Side-chain requirements of a minibinder directed at an exposed strand of RsmD

An exposed β-strand offers backbone hydrogen bonds to almost any strand that can lie beside it, so a binder must achieve recognition through the side chains around that pairing. At the site studied here, on the 16S rRNA (guanine(966)-N(2))-methyltransferase RsmD from Bacillota, those surroundings were chemically mixed: a lysine-rich strand, a few hydrophobic residues, and loops bearing glutamates. Every structure and every effect on binding described below was predicted by computation, and none was measured.

The target sequence was: MRVIAGEKRGKKLMSFPGEKIRPTTDKVKGAIFNSLQSEVREAKVFVDLFAGTGAMGIEALSRGVETAYFFDLSGDSIQIIKKNLALTGYETRAKVFNLSAEKGLEWLYKNKVNCDIIFMDPPYAQGEETISFIETISEKEILSGNGKLVIESKKSVIMPIEKKNLMCYKSKKYGITTVSYYAGENYE

The starting minibinder, of 65 residues, was: SIEEETFIYNLSKARQRRRARETIRELKEEMRELARRGLESSMMLKFIIFKGRLILLIIVDKEVQ

In the starting model, binder residues E4, T6 and I8 of the first strand formed backbone hydrogen bonds with target K173, S171 and Y169, respectively. Binder K13, R15, Q16 and R19 met the target's C-terminal tail, and binder R53 formed a salt bridge with target E162. All mutations were made in the binder, and each mutant was built on, and compared with, the best design so far.

The first mutant combined I to W at position 8 with K to R at position 13. I8 had rested against target C168 and Y169, while the loop residue K13 had hydrogen-bonded to the backbone of target E185. The pair was predicted to weaken binding greatly and was set aside. No reliable arrangement of the complex emerged. A bulky indole may have crowded the paired strands, although this mutant alone could not separate the two mutations.

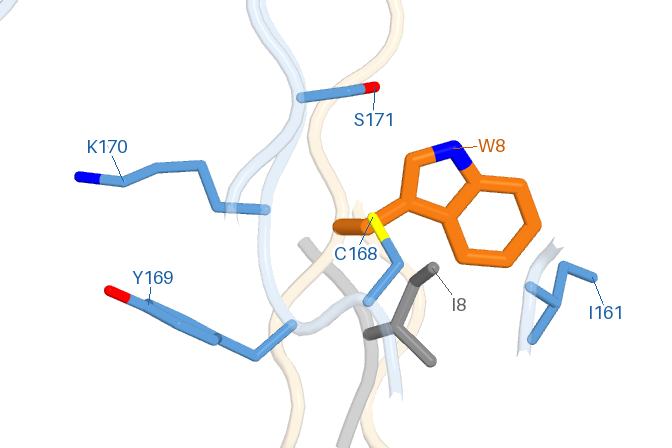
I to W at position 8 is shown near target C168 and Y169, with the old side chain in gray, the new one in orange and target residues in blue. These views use one predicted model apiece and draw its polar contacts as dashes; the text follows the consensus of the predictions, so the two can differ.

The next mutant carried R to A at position 15, Q to R at position 16 and M to E at position 44. In the first helix, R15 and Q16 had both touched target E188, and Q16 had bonded to the backbone of target Y187. M44, in the second strand, had no lasting target contact. Predicted affinity was sharply lowered, and the mutant was dropped. The binder could not be placed with confidence, so a disturbed grip on the tail and a fold destabilized by the new charge both remained possible.

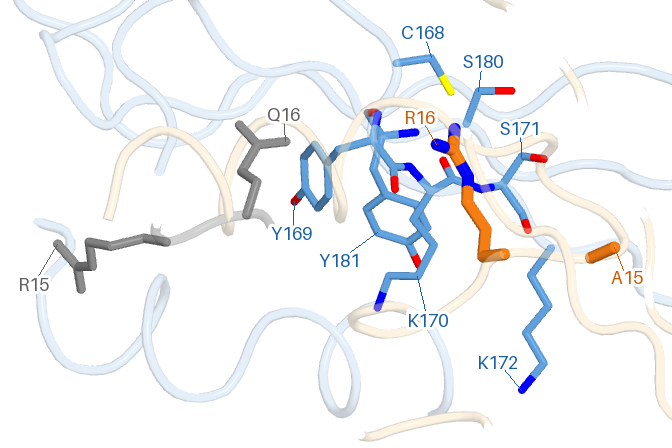
R to A at position 15 and Q to R at position 16 are shown with target residues including Y169, S180 and Y181.

F to L at position 50 altered a second-strand residue that had no persistent contact with the target. The prediction flagged a large loss of affinity, and phenylalanine was retained. With no dependable model of the complex, the contacts offered no explanation.

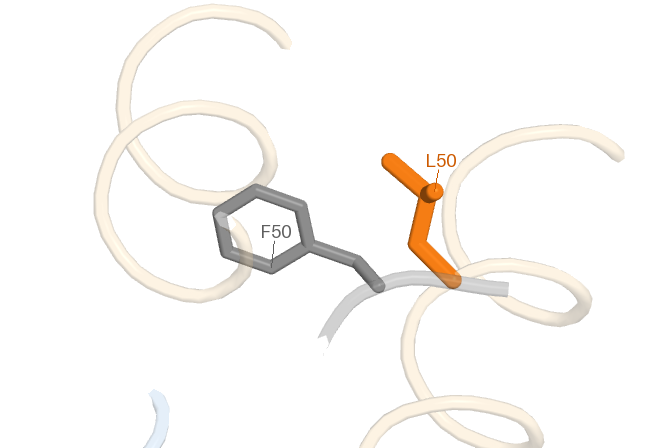
F to L at position 50 is shown, with no target residue near enough to draw.

E to R at position 40 reversed the charge of a loop residue that likewise had no steady partner on the target. It was computed to be strongly favorable for binding, and this mutant became the best design so far. R40 also stayed out of the interface. Elsewhere, binder E3 gained a salt bridge with target K27 and binder F50 settled against target I161, while binder Q16 lost its contacts with the tail and binder R53 left target M167. The effect was presumably indirect, perhaps acting through loop conformation or overall charge.

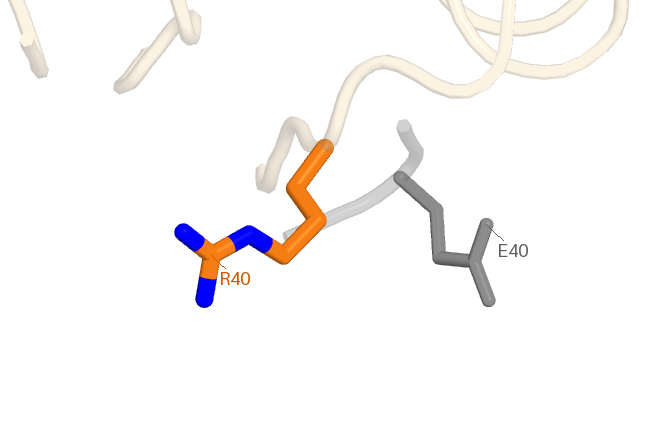
E to R at position 40 is shown, with no target residue near enough to draw.

K to R at position 13 was then examined alone, at a stage when the lysine only grazed target E185. Incorporating it was not expected to alter affinity appreciably, and it was not kept. R13 hydrogen-bonded to the backbone of E185. Its tolerance here suggested that tryptophan had caused the loss in the first mutant, although the backgrounds differed at position 40.

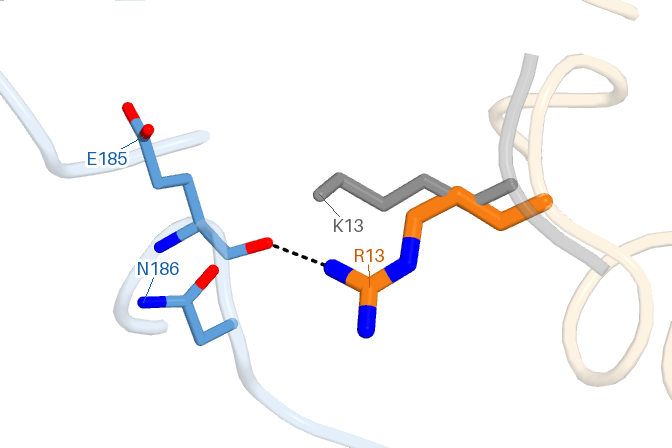
K to R at position 13 is shown beside target E185 and N186.

S to D at position 1 added a negative charge at the binder's N-terminus, where serine had made no stable target contact. This mutant and the best design so far were predicted to bind about equally, so serine stayed. Binder I55 came to touch target M167, but D1 found no steady partner, probably because a mobile chain end holds a charge in place poorly.

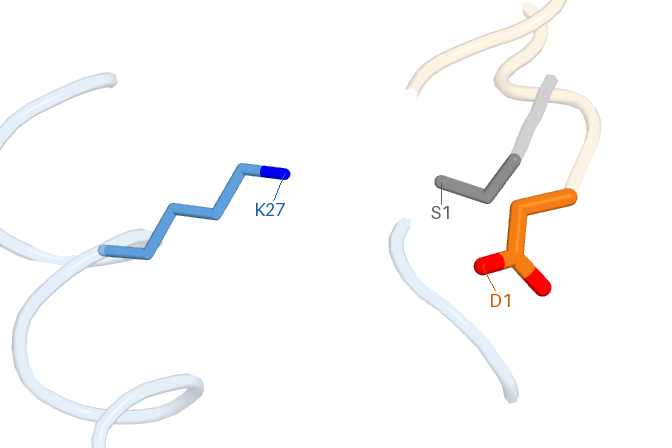
S to D at position 1 is shown with target K27.

L to P at position 54 and K to R at position 62 changed two third-strand residues, neither of which had engaged the target. Together they strengthened predicted binding, and both were carried forward. P54 remained outside the interface, and R62 lay near target K172, a pairing of like charges that would ordinarily repel. These contacts did not account for the gain. Proline may have reshaped the strand, but neither mutation was tested alone.

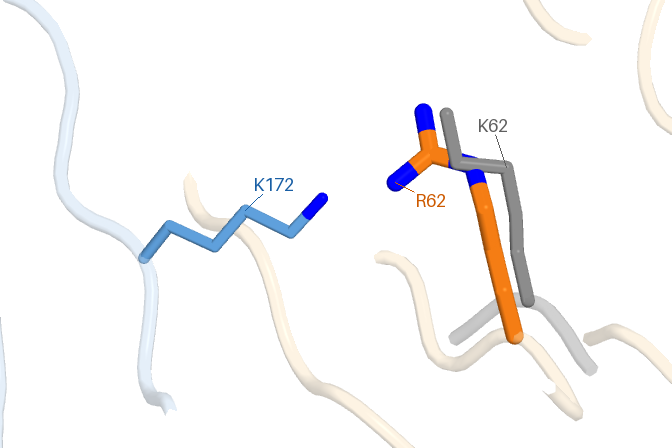
K to R at position 62 is shown beside target K172.

E to S at position 3 replaced the first-strand glutamate that had formed a salt bridge with K27, in a target helix. Relative to the best design so far, modelled affinity was lowered, and glutamate was retained. S3 only brushed target K172 and K173. A short, neutral side chain apparently could not compensate for the lost ion pair.

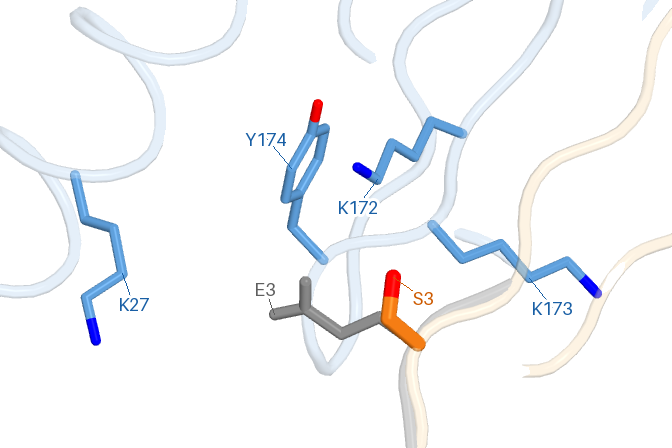
E to S at position 3 is shown with target K27, K172, K173 and Y174.

E to D at position 5 shortened a first-strand side chain that had lain against target K170 and K172 and formed a salt bridge with K170. The calculation pointed to a large loss of affinity, and the mutation was discarded. D5 still touched K172 but lost both interactions with K170, and binder R62 no longer sat near K172. Because the charge was conserved, reach was the likely issue: glutamate's extra methylene may have let it span both lysines.

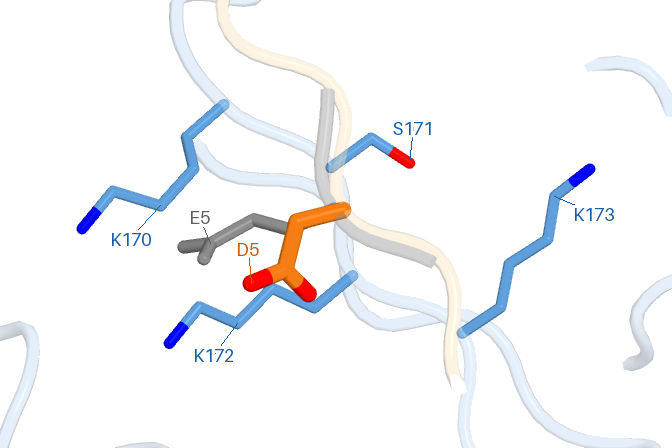
E to D at position 5 is shown along target K170, S171, K172 and K173.

T to W at position 6 changed the residue whose backbone paired with target S171. It was predicted to be strongly unfavorable for binding and was not adopted. W6 kept that hydrogen bond. Binder N10 lost contact with target M167, while binder I55 gained it and binder Q16 met target Y187. These shifts did not readily explain so large an effect, but β-branched threonine favors an extended backbone and may have supported the strand better.

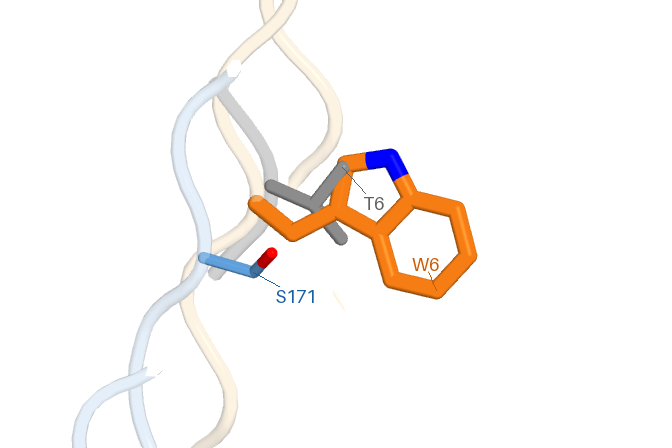
T to W at position 6 is shown opposite target S171.

E to A at position 5 was combined with F to Y at position 7. E5 had touched target K170 and K172, pairing its charge with the former, and F7 had also leaned on K170. Incorporating both was expected to reduce affinity, so neither was kept. A5 touched only K172, whereas Y7 preserved the contact with K170. Binder K13 gained a salt bridge with target E185, and binder Q16 a hydrogen bond to target Y187. Removal of the glutamate was the more plausible cause, though a contribution from tyrosine could not be excluded.

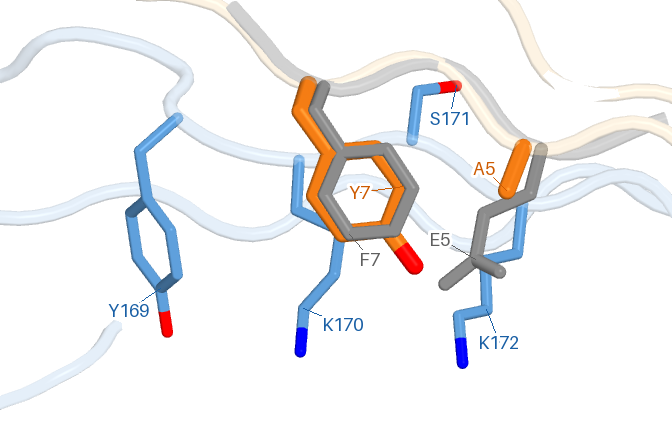
E to A at position 5 and F to Y at position 7 are shown along target Y169 to K172.

E to F at position 3 and E to Q at position 5 replaced the partners of target K27 and K170, respectively. This mutant was predicted to bind far more weakly than the best design so far, which therefore stood. F3 lay against target Y174, and Q5 touched only target K172. Binder R19 gained contact with target Y187, and binder R62 was no longer close to K172. Both salt bridges were gone, and aromatic packing was seemingly a poor substitute. Since glutamine matches glutamate in length, its failure to hold K170 suggested that charge mattered alongside reach.

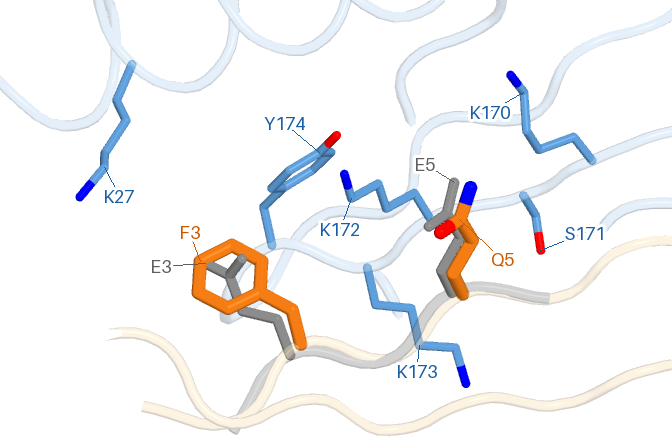
E to F at position 3 and E to Q at position 5 are shown with target residues including K27, K170, K172 and Y174.

R to M at position 15 removed the charge from a helical residue that had rested on target E188. It left predicted binding essentially unchanged and was not carried forward. M15 made no lasting target contact, implying that the arginine's contact had contributed little.

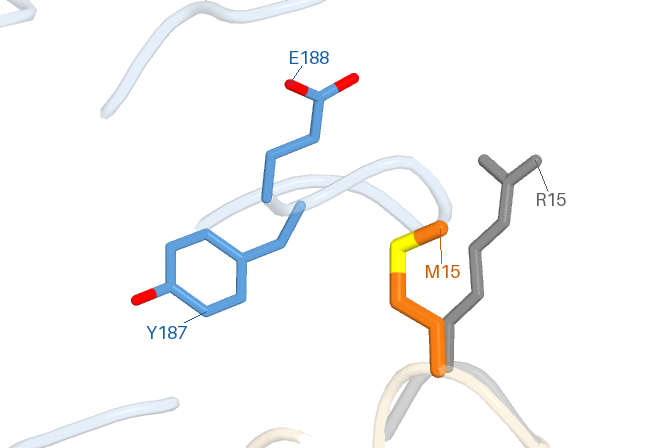
R to M at position 15 is shown near target Y187 and E188.

Another mutant in the first helix paired R to K at position 15 with T to R at position 23. R15 had touched target E188, whereas T23 had no regular target partner. Computed affinity was neither clearly raised nor lowered, and the design stayed as it was. K15 lay against E188 and formed a salt bridge with it, while R23 remained unengaged. An ion pair with the target's terminal residue may have been too exposed to water to add much.

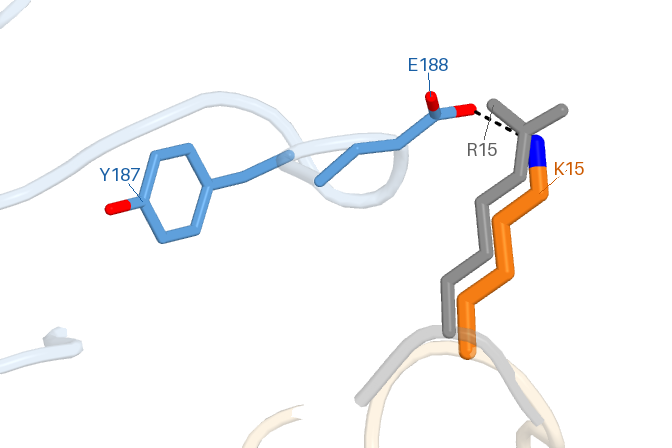
R to K at position 15 is shown near target Y187 and E188.

Y to M at position 9, R to M at position 15 and F to Y at position 50 were introduced together. Y9 had skimmed target M167, R15 had touched target E188, and F50 had lain against target I161 and E162. The prediction indicated no real change in affinity, and none was retained. Each new residue kept its predecessor's contacts, while binder R19 gained a hydrogen bond to the backbone of target Y169 and contact with target Y169 and Y187. The preserved packing probably explained the tolerance.

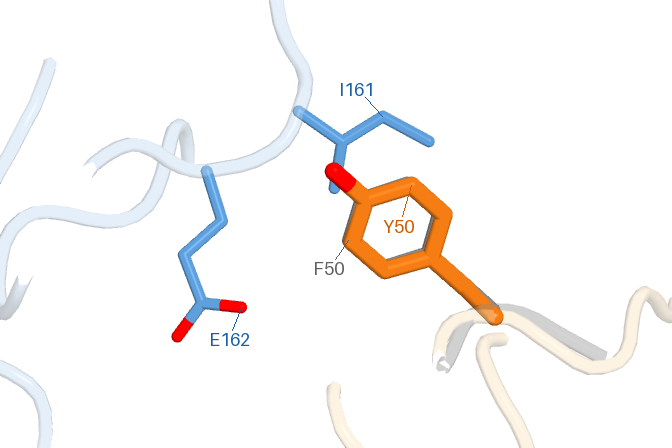
F to Y at position 50 is shown beside target I161 and E162.

E to K at position 4, E to D at position 5 and R to E at position 53 altered residues that had formed salt bridges with target K173, K170 and E162, respectively. The combination was computed to be highly unfavorable for binding and was rejected. No trustworthy bound structure was obtained. Disturbing these ion pairs together may have undone the interface, but aspartate at position 5 had been very costly alone, so the effect of the charge reversals was unresolved.

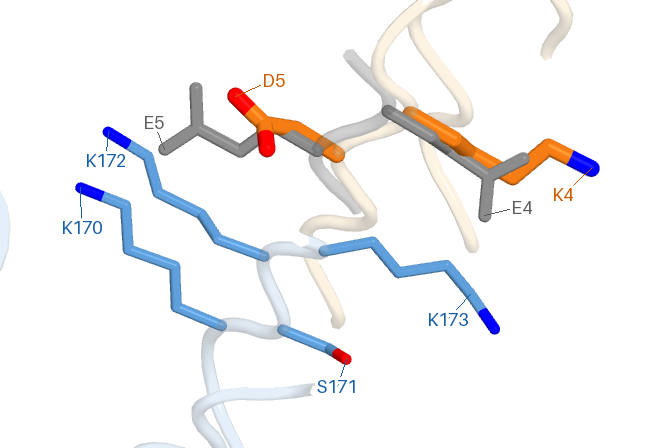
E to K at position 4 and E to D at position 5 are shown along target K170 to K173.

E to R at position 4 was combined with I to T at position 49 and F to I at position 50. E4 had engaged target K173 through backbone pairing, packing and a salt bridge. In the second strand, I49 had made no consistent target contact, and F50 had touched target I161 and E162. Incorporating the three was predicted to boost affinity, and all were kept. R4 retained only the backbone bond, T49 stayed off the target, and I50 touched I161 alone. Binder K13 and R19 gained hydrogen bonds to target Y187, the former to its backbone, and binder I55 met target M167. Salt bridges from binder E5 to target K170 and from binder K51 to target E162 were lost. A better fit at the tail and hydrophobic residues may have outweighed those losses, but no single mutation could be credited.

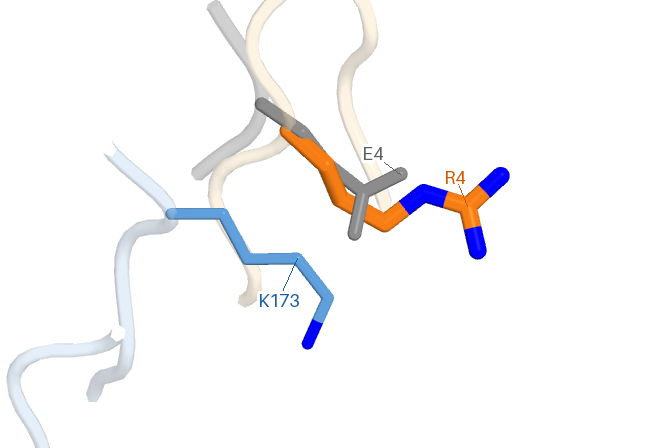
E to R at position 4 is shown beside target K173.

This last mutant was the best design overall, with a confidently modelled interface and far better predicted binding than the start. It differed from the start in carrying R4, R40, T49, I50, P54 and R62.

Its sequence was: SIERETFIYNLSKARQRRRARETIRELKEEMRELARRGLRSSMMLKFITIKGRPILLIIVDREVQ

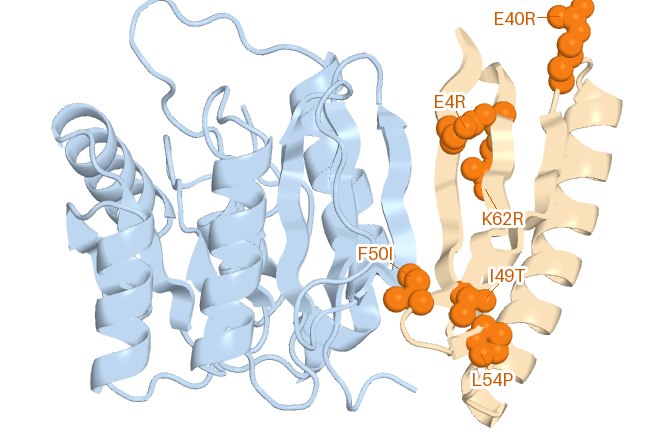
The whole final complex is shown with the target in pale blue, the binder in pale orange and the side chains that differ from the start as orange spheres.

Taken together, the predictions favored a binder strand paired through positions 4, 6 and 8 with the backbone of target K173, S171 and Y169. They favored threonine at position 6 and probably isoleucine at position 8 over bulky tryptophan. Glutamate was preferred at position 3, facing target K27, and at position 5, beside the strand's lysines. Every mutant that shortened or neutralized either had weaker predicted binding, although the salt bridge from position 5 was absent in the final model. Position 4, by contrast, did not require an acid.

Around this strand, the favored design placed hydrophobic side chains at positions 50 and 55 against target I161 and M167, with binder R53 opposite target E162. Hydrophobicity alone was insufficient at position 50, where leucine fared badly in the starting background. Long polar or basic residues at positions 13, 16 and 19 met the target's tail, while position 15 was permissive. The predictions also favored R40 and the combination of P54 with R62, none of which made an attractive contact of its own. The changes they most consistently argued against were tryptophan in the paired strand and replacement of the glutamates at positions 3 and 5.